Designing a minibinder for a bacterial DNA repair methyltransferase

An arginine stands out from a helix on the target, its long, positively charged side chain flanked by small alanines, a leucine and a glutamine. That helix and the loop leading into it form the site considered here, on methylated-DNA--[protein]-cysteine S-methyltransferase from a Gammaproteobacteria bacterium. The structures are computed, and every verdict on binding is a prediction drawn from a modeled interface, with nothing measured.

Target sequence: MSGCPDGRWDVVLAWPMGRLGVRLRGEAVSAVGFLPASVPERAPQSPAAARVAAAIEAYLHEGRSLAGVPVSLQGTAFRLRVWQALRGLRPGQVLSYGELAARLGSGARAVGGACRHNPVPLLVPCHRVVARNGPGGFAGHRDGWHADIKRWLLRHEGVESPPPRPY

Starting binder, 81 residues: SPLRVYKLIVKVPSDPERIVRELFQIVLAIFNLTPEQQEEVERQIREQLEKEGRPPVVTIFLNVDGVPNVVRFTLVPDDDQ

Here is the predicted structure of the unmutated complex.
């Protein structure tokens, strides 16, 4: 469970793949978690949380961009470079790990590491970075449920599935 | 809204010249800048670190394609250093 460090989410929304947890630092999102449907929903408790929840719901229902939702990121300069470059990817736009690495003057392995440490998936759209022969990992996880979430997000954004691995 | 605001908490080394380079590279990852804009961003970063070796906050102002932007870096020591 890619979680909130304090063990608590400010908002928990329902969506087709289960629950989305959101944590704010001030008025900006500091964490997003993909949670099982067994986690109870939690209504936003502040105007900032309500605006974030509404933006996420608009993305889920209407495909509206999340680029305007403020995020609060903390990390090394390299991780911040990767995460900020990801924020420049629009819905429907994908890159391979190698392509993103080339943009940053780095290697695909280092970029993949930064993507795995992304504290705010969805809003920092690491799902838009894919392996040449499949989706790769997602949100620090390699299990099938997280792979399904990545595929759902890409499909929701109008991207065909990445080339499958051997069936 | 015409003003875009970026707030980042950056784990930085102690060497001011390394801090300048690292913050500059983060700004380059956010924006496609002209050489003139790059010089201005670097100038703003250097000016703030020259006054104080590692100020708690570094703030960058720039216009990109007619849109004003503010990038605010909160600098914290890098525990991995």
């Amino acid at each position: 469970m890619s979680g909130c460090p304090d063990g608590r989410w400010d908002v928990v929304l329902a969506w087709p793949m289960g629950r989305l947890g959101v944590r704010l630092r001030g008025e900006a999102v500091s964490a997003v978690g993909f949670l099982p449907a067994s986690v109870p929903e939690r209504a936003p408790q502040s105007p900032a949380a309500a605006r974030v929840a509404a933006a996420i719901e608009a993305y889920l229902h209407e495909g509206r961009s999340l680029a305007g939702v403020p995020v609060s990121l903390q990390g090394t300069a390299f991780r911040l470079r990767v995460w900020q470059a990801l924020r420049g990817l629009r819905p429907g736009q994908v890159l391979s790990y190698g392509e993103l690495a080339a943009r940053l003057g780095s290697g695909a392995r280092a970029v993949g590491g930064a993507c795995r440490h992304n504290p705010v998936p969805l809003l920092v759209p690491c799902h838009r970075v894919v392996a040449r022969n499949g989706p790769g990992g997602f949100a620090g996880h390699r299990d099938g449920w997280h792979a399904d979430i990545k595929r759902w997000l890409l499909r929701h954004e109008g991207v065909e599935s990445p080339p499958p691995r051997p069936y | 809204s015409p003003l875009r605001v970026y707030k980042l908490i950056v784990k930085v080394p102690s060497d001011p010249e390394r801090i300048v380079r690292e913050l500059f590279q983060i700004v380059l990852a956010i924006f496609n800048l002209t050489p003139e804009q790059q010089e201005e961003v670097e100038r703003q970063i250097r000016e703030q670190l020259e006054k104080e070796g590692r100020p708690p906050v570094v703030t960058i102002f720039l216009n990109v394609d007619g849109v004003p932007n503010v990038v605010r870096f909160t600098l914290v020591p890098d525990d991995d250093q």

The binder's first strand runs along the target's loop at Leu73 to Gly75, while its first helix faces the target's helix from Ala77 to Gln84. Each trial makes one mutation in the reference, the best design so far, which at first is the starting binder.

What does A29L do? Ala29, in the binder's first helix, rests against the target's Arg81. The predicted effect is strongly negative, and the mutation is dropped. The variant cannot be placed reliably on the target. Leucine reaches much farther than alanine, so it probably crowds a spot where the helices come close.

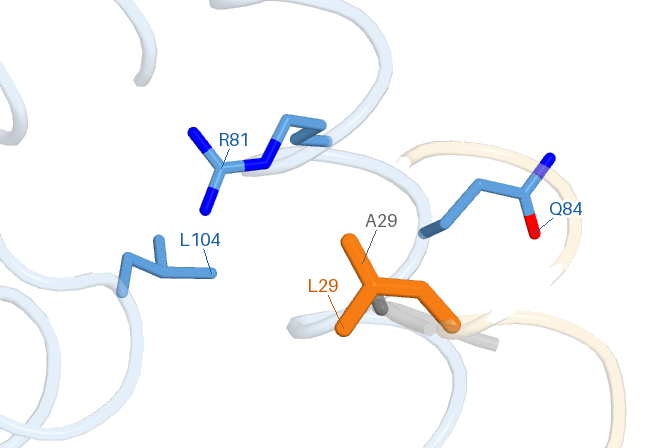
A29L beside the target's Arg81, Gln84 and Leu104, with the old side chain in gray, the new one in orange and target residues in blue. The close-ups each come from a single predicted structure, whose polar contacts are dashed; the text counts only contacts that most of the models share.

How does I9A fare? Ile9, in the binder's first strand, makes backbone hydrogen bonds with the target's Leu73 and Gly75 and leans on Gln74. Here the predicted effect is negative, so isoleucine stays. No dependable binding arrangement emerges. Alanine has the same backbone groups, which suggests that the side chain matters too, covering Gln74 and favoring an extended strand.

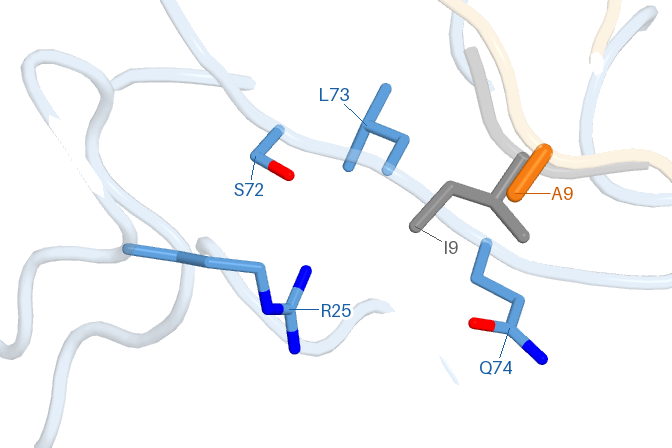
I9A with the target's Arg25, Ser72, Leu73 and Gln74.

What happens with I26E? The binder's Ile26 sits in the first helix, nestled against the target's Ala77, Leu80 and Arg81. The mutation has a large negative predicted effect and is set aside. The variant's position on the target is uncertain. Although glutamate could in principle pair with arginine, it likely pays heavily for burying a charge against alanine and leucine.

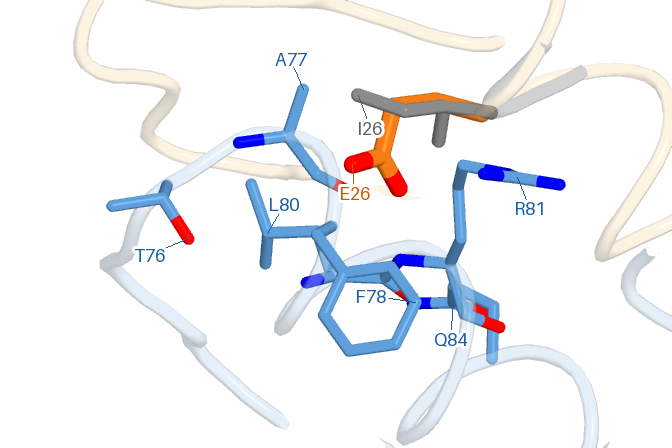
I26E, laid onto the earlier design's pose, with target residues including Ala77, Leu80 and Arg81.

And A29R? This returns to the binder's Ala29 and its contact with the target's Arg81. The predicted effect is sharply negative, leaving the reference unchanged. The modeled complex is too uncertain to show new contacts. Arginine may be too long for this spot, as leucine seems to be, and it also brings a positive charge close to that of Arg81.

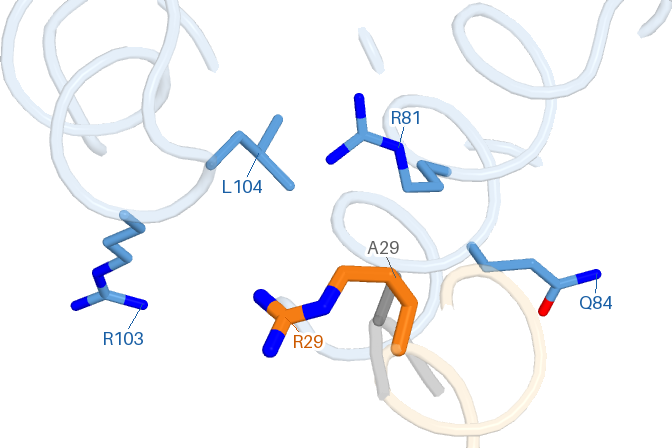
A29R near the target's Arg81, Gln84, Arg103 and Leu104.

What comes of L8V? Leu8, on the binder's first strand, reaches the target's Gln84. The predicted effect is negative by a wide margin, and leucine is retained. No trustworthy placement is found. Valine is shorter and branches nearer the backbone, so it may leave a gap where the binder's strand and helix meet the target, though the contacts do not establish the cause.

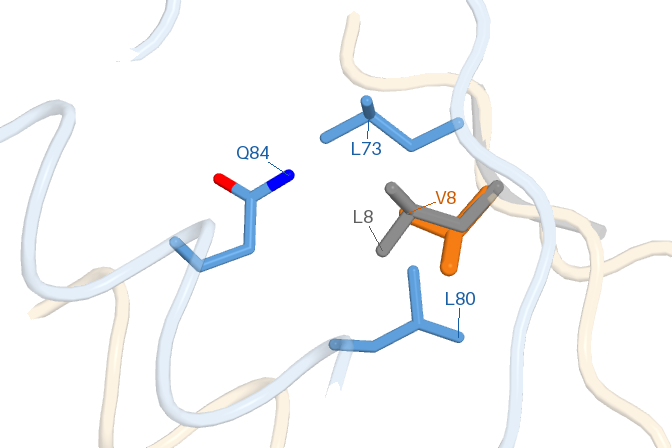
L8V, laid onto the earlier design's pose, with the target's Leu73, Leu80 and Gln84.

How does I30L compare with the reference? Ile30, in the binder's first helix, also lies against the target's Gln84. A strongly negative predicted effect rules this mutation out. The variant has no well-defined seat on the target. Leucine and isoleucine are equal in size and similarly nonpolar, so the position of the branch probably matters, either against Gln84 or within the binder's own fold.

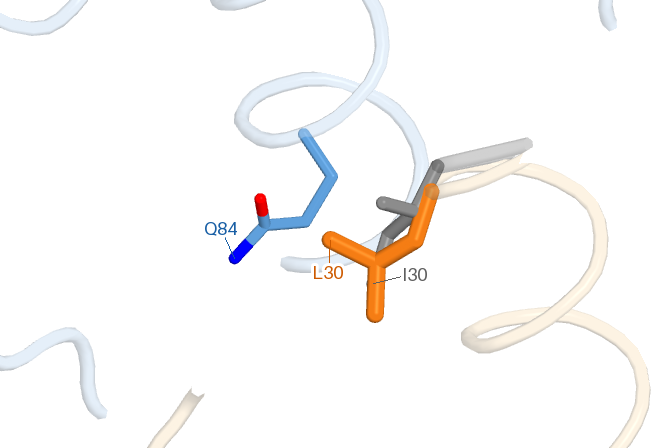
I30L next to the target's Gln84.

What does D78N change? The binder's Asp78 lies in a loop and only grazes the target's Thr76. The predicted effect is neutral, and the mutation is not carried forward. Asparagine grazes Thr76 in the same way, so the charge here seems unimportant. The binder's Leu8 also loses its contact with Gln84, hinting that this contact alone does not explain the L8V result.

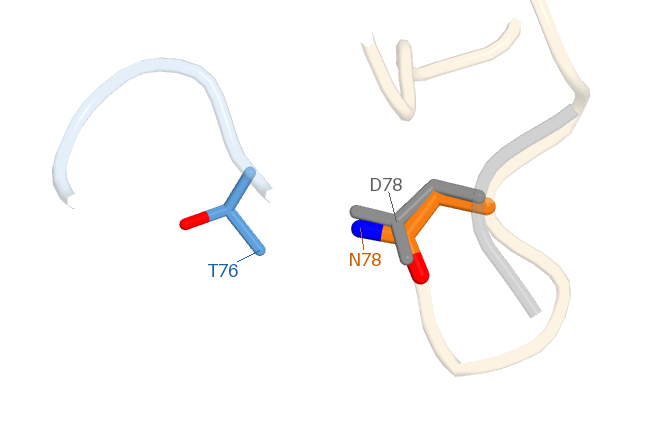
D78N near the target's Thr76.

What about K11R? Lys11, on the binder's first strand, lies against the target's Gly75 and shares a backbone hydrogen bond with it. The predicted effect is negligible, so lysine remains. Arginine preserves both interactions and adds nothing. Exchanging one long, positive side chain for another apparently leaves this part of the interface much as it was.

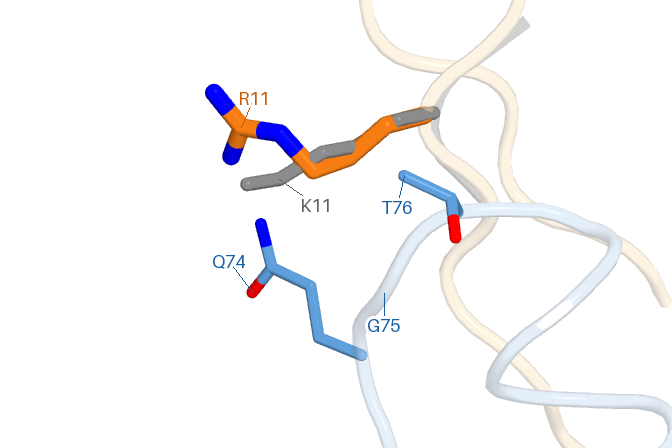
K11R alongside the target's Gln74, Gly75 and Thr76.

Does L62V make a difference? Leu62 belongs to the binder's second strand and has no lasting contact with the target. With a neutral predicted effect, the reference stands. Valine makes no lasting contact either. It suits a strand, and the fold seems to tolerate a smaller nonpolar residue here.

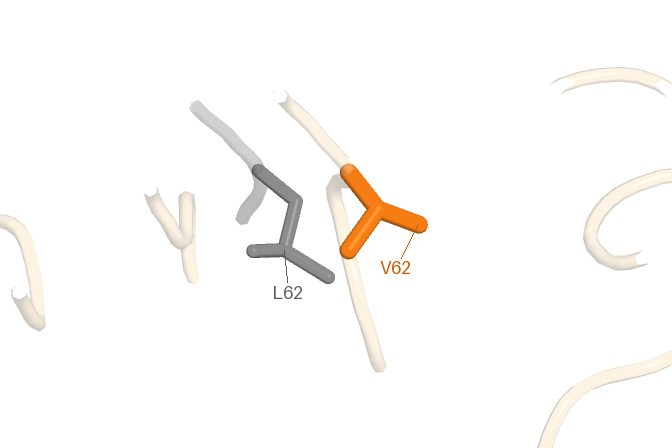
L62V, with no target residue close enough to be drawn.

How does I9H turn out? The binder's Ile9 rests on the target's Gln74, with its backbone bonded to Leu73 and Gly75. The predicted effect is negative, and histidine is not adopted. The variant does not settle into a reliable position. Taken with I9A, this suggests that bulk alone is insufficient, since a flat, polar ring is a poor copy of isoleucine's branched hydrocarbon.

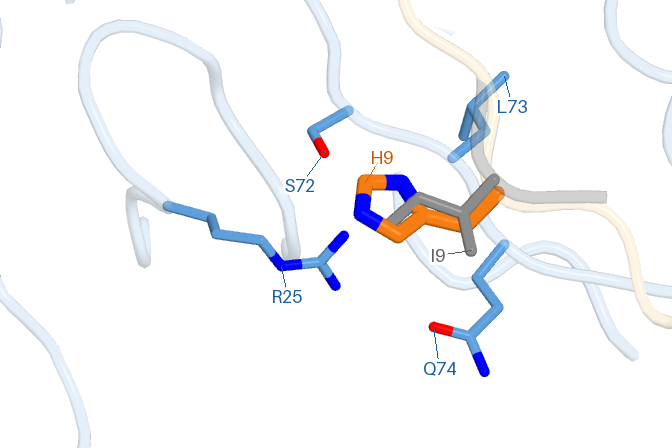
I9H among the target's Arg25, Ser72, Leu73 and Gln74.

What follows from Q25I? Gln25, in the binder's first helix, lies along the target's Arg81. The predicted effect is heavily negative, so glutamine is kept. How the variant would bind is unclear. A flexible, polar side chain may accommodate arginine's charged tip and the surrounding water better than a stiff, nonpolar one.

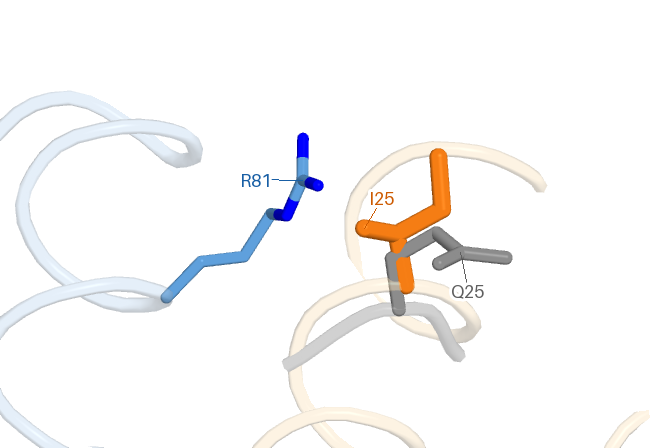
Q25I beside the target's Arg81.

What does I9N bring? Again the mutation replaces the binder's Ile9, which touches the target's Gln74 and pairs through its backbone with Leu73 and Gly75. The predicted effect is strongly negative, and the reference holds. No credible complex is obtained. Asparagine is polar and poorly suited to strands. Like alanine and histidine, it lacks the branched, nonpolar shape that probably steadies this backbone pairing.

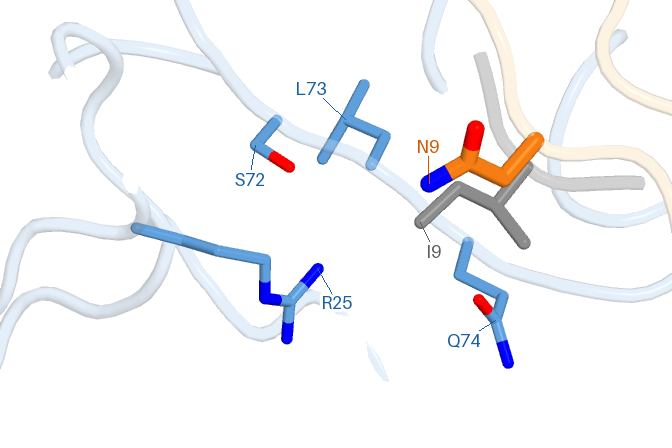
I9N with the target's Arg25, Ser72, Leu73 and Gln74.

Where does K7E lead? Lys7, on the binder's first strand, only brushes the target's Val71 and Leu73. The predicted effect is strongly positive, and the K7E design becomes the reference. Glutamate brushes the same residues and Ser72 as well, while the binder's Leu8 loses touch with Gln84. These small shifts do not explain so large a gain. One possibility is that a negative charge suits a site bearing arginines such as the target's Arg25 and Arg81, although no salt bridge appears.

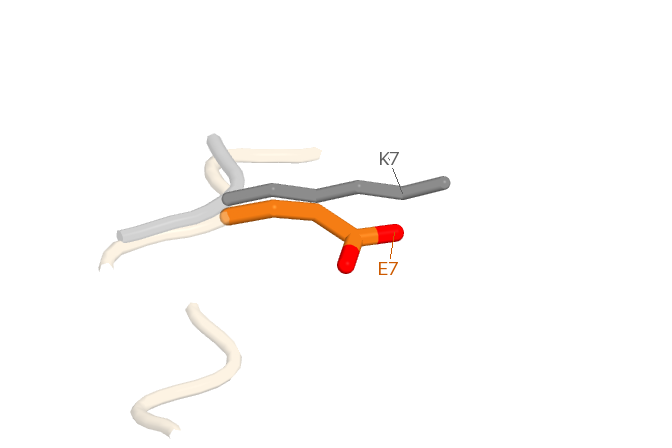
K7E, with no target residue near enough to be drawn.

What is the result of E22I? Glu22, in the binder's first helix, sits against the target's Ala77. Relative to the K7E reference, the predicted effect is large and negative, so glutamate stays. The variant lacks a dependable placement. Isoleucine might seem a natural partner for alanine, but it removes a negative charge and adds a branch close to the helix backbone, and either could be responsible.

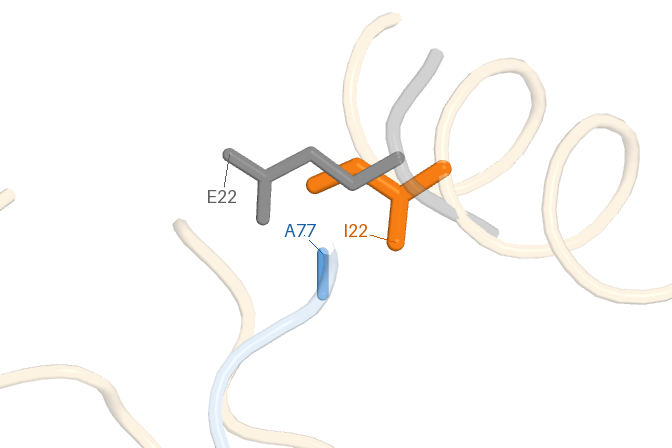
E22I next to the target's Ala77.

How does K11E perform? The binder's Lys11 touches the target's Gly75 and is hydrogen bonded to it through the backbone. The predicted effect is positive, making K7E+K11E the reference. Glutamate keeps those interactions and adds a hydrogen bond to the target's Gln74. Its carboxylate can accept a bond from the glutamine amide, which neither lysine nor arginine side chains can do, and that likely explains the difference from K11R.

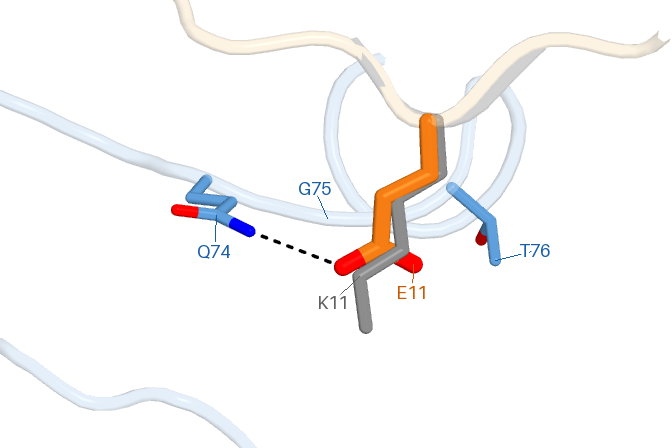
K11E alongside the target's Gln74, Gly75 and Thr76.

What happens with A29V? The binder's Ala29 meets the target's helix at Arg81. This mutation has a positive predicted effect and joins the reference. Valine keeps the Arg81 contact and also reaches the target's Gln84 and Ala85. Being compact, it seems to fill space that alanine leaves empty, without the length that probably makes leucine and arginine crowd the site.

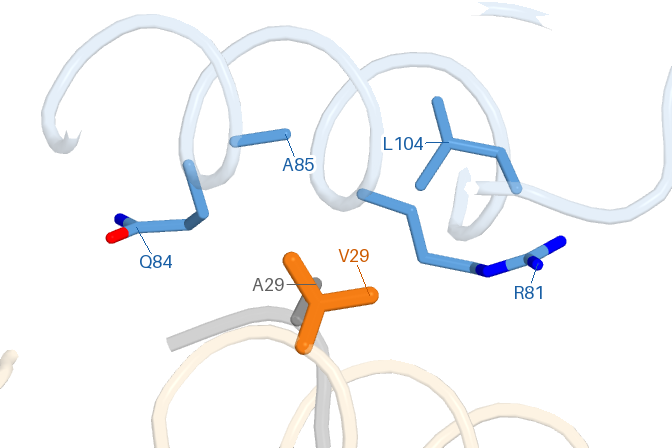
A29V against the target's Arg81, Gln84, Ala85 and Leu104.

The best design overall is K7E+K11E+A29V. Its interface is modeled with confidence, and its predicted binding is far better than that of the starting binder.

Final sequence: SPLRVYELIVEVPSDPERIVRELFQIVLVIFNLTPEQQEEVERQIREQLEKEGRPPVVTIFLNVDGVPNVVRFTLVPDDDQ

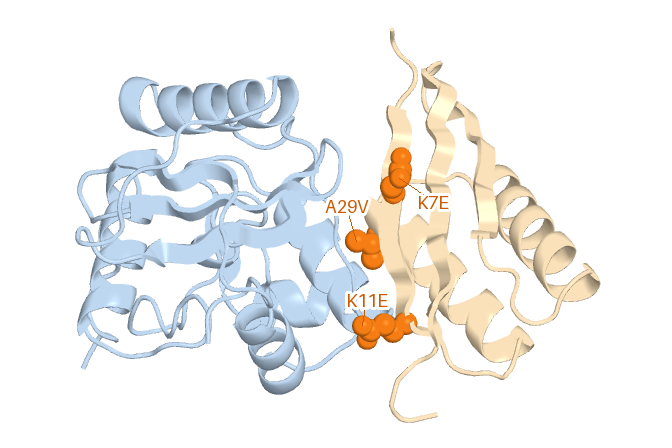
The whole final complex, with the target in pale blue, the binder in pale orange and the side chains changed by K7E+K11E+A29V as orange spheres.

What, then, does this target want from a binder? Along its loop, the predictions favor a strand that pairs through the backbone with Leu73 and Gly75. The binder's position 9 does best with a branched, nonpolar isoleucine, which in the final design touches the target's Arg25 and Gln74. Position 11 favors glutamate, a hydrogen bond acceptor for Gln74. Glutamate is also preferred to lysine at position 7, though the reason is unresolved.

Along the target's helix, the predictions favor closely fitted nonpolar side chains. The binder's Val10, never varied here, and Ile26 cover the target's Ala77 and Leu80. Val29 fits against Arg81, Gln84 and Ala85, and Ile30 meets Gln84. The binder's Glu22 is worth keeping beside Ala77, as are Leu8 and Gln25, even though those two make no clear target contact in the final design.

The predictions weigh against small or polar residues at binder position 9, a buried charge at 26, long side chains at 29, and isoleucine in place of the polar residues at 22 and 25. They also warn against assuming that similar nonpolar residues are interchangeable, since even valine for Leu8 or leucine for Ile30 carries a large predicted cost.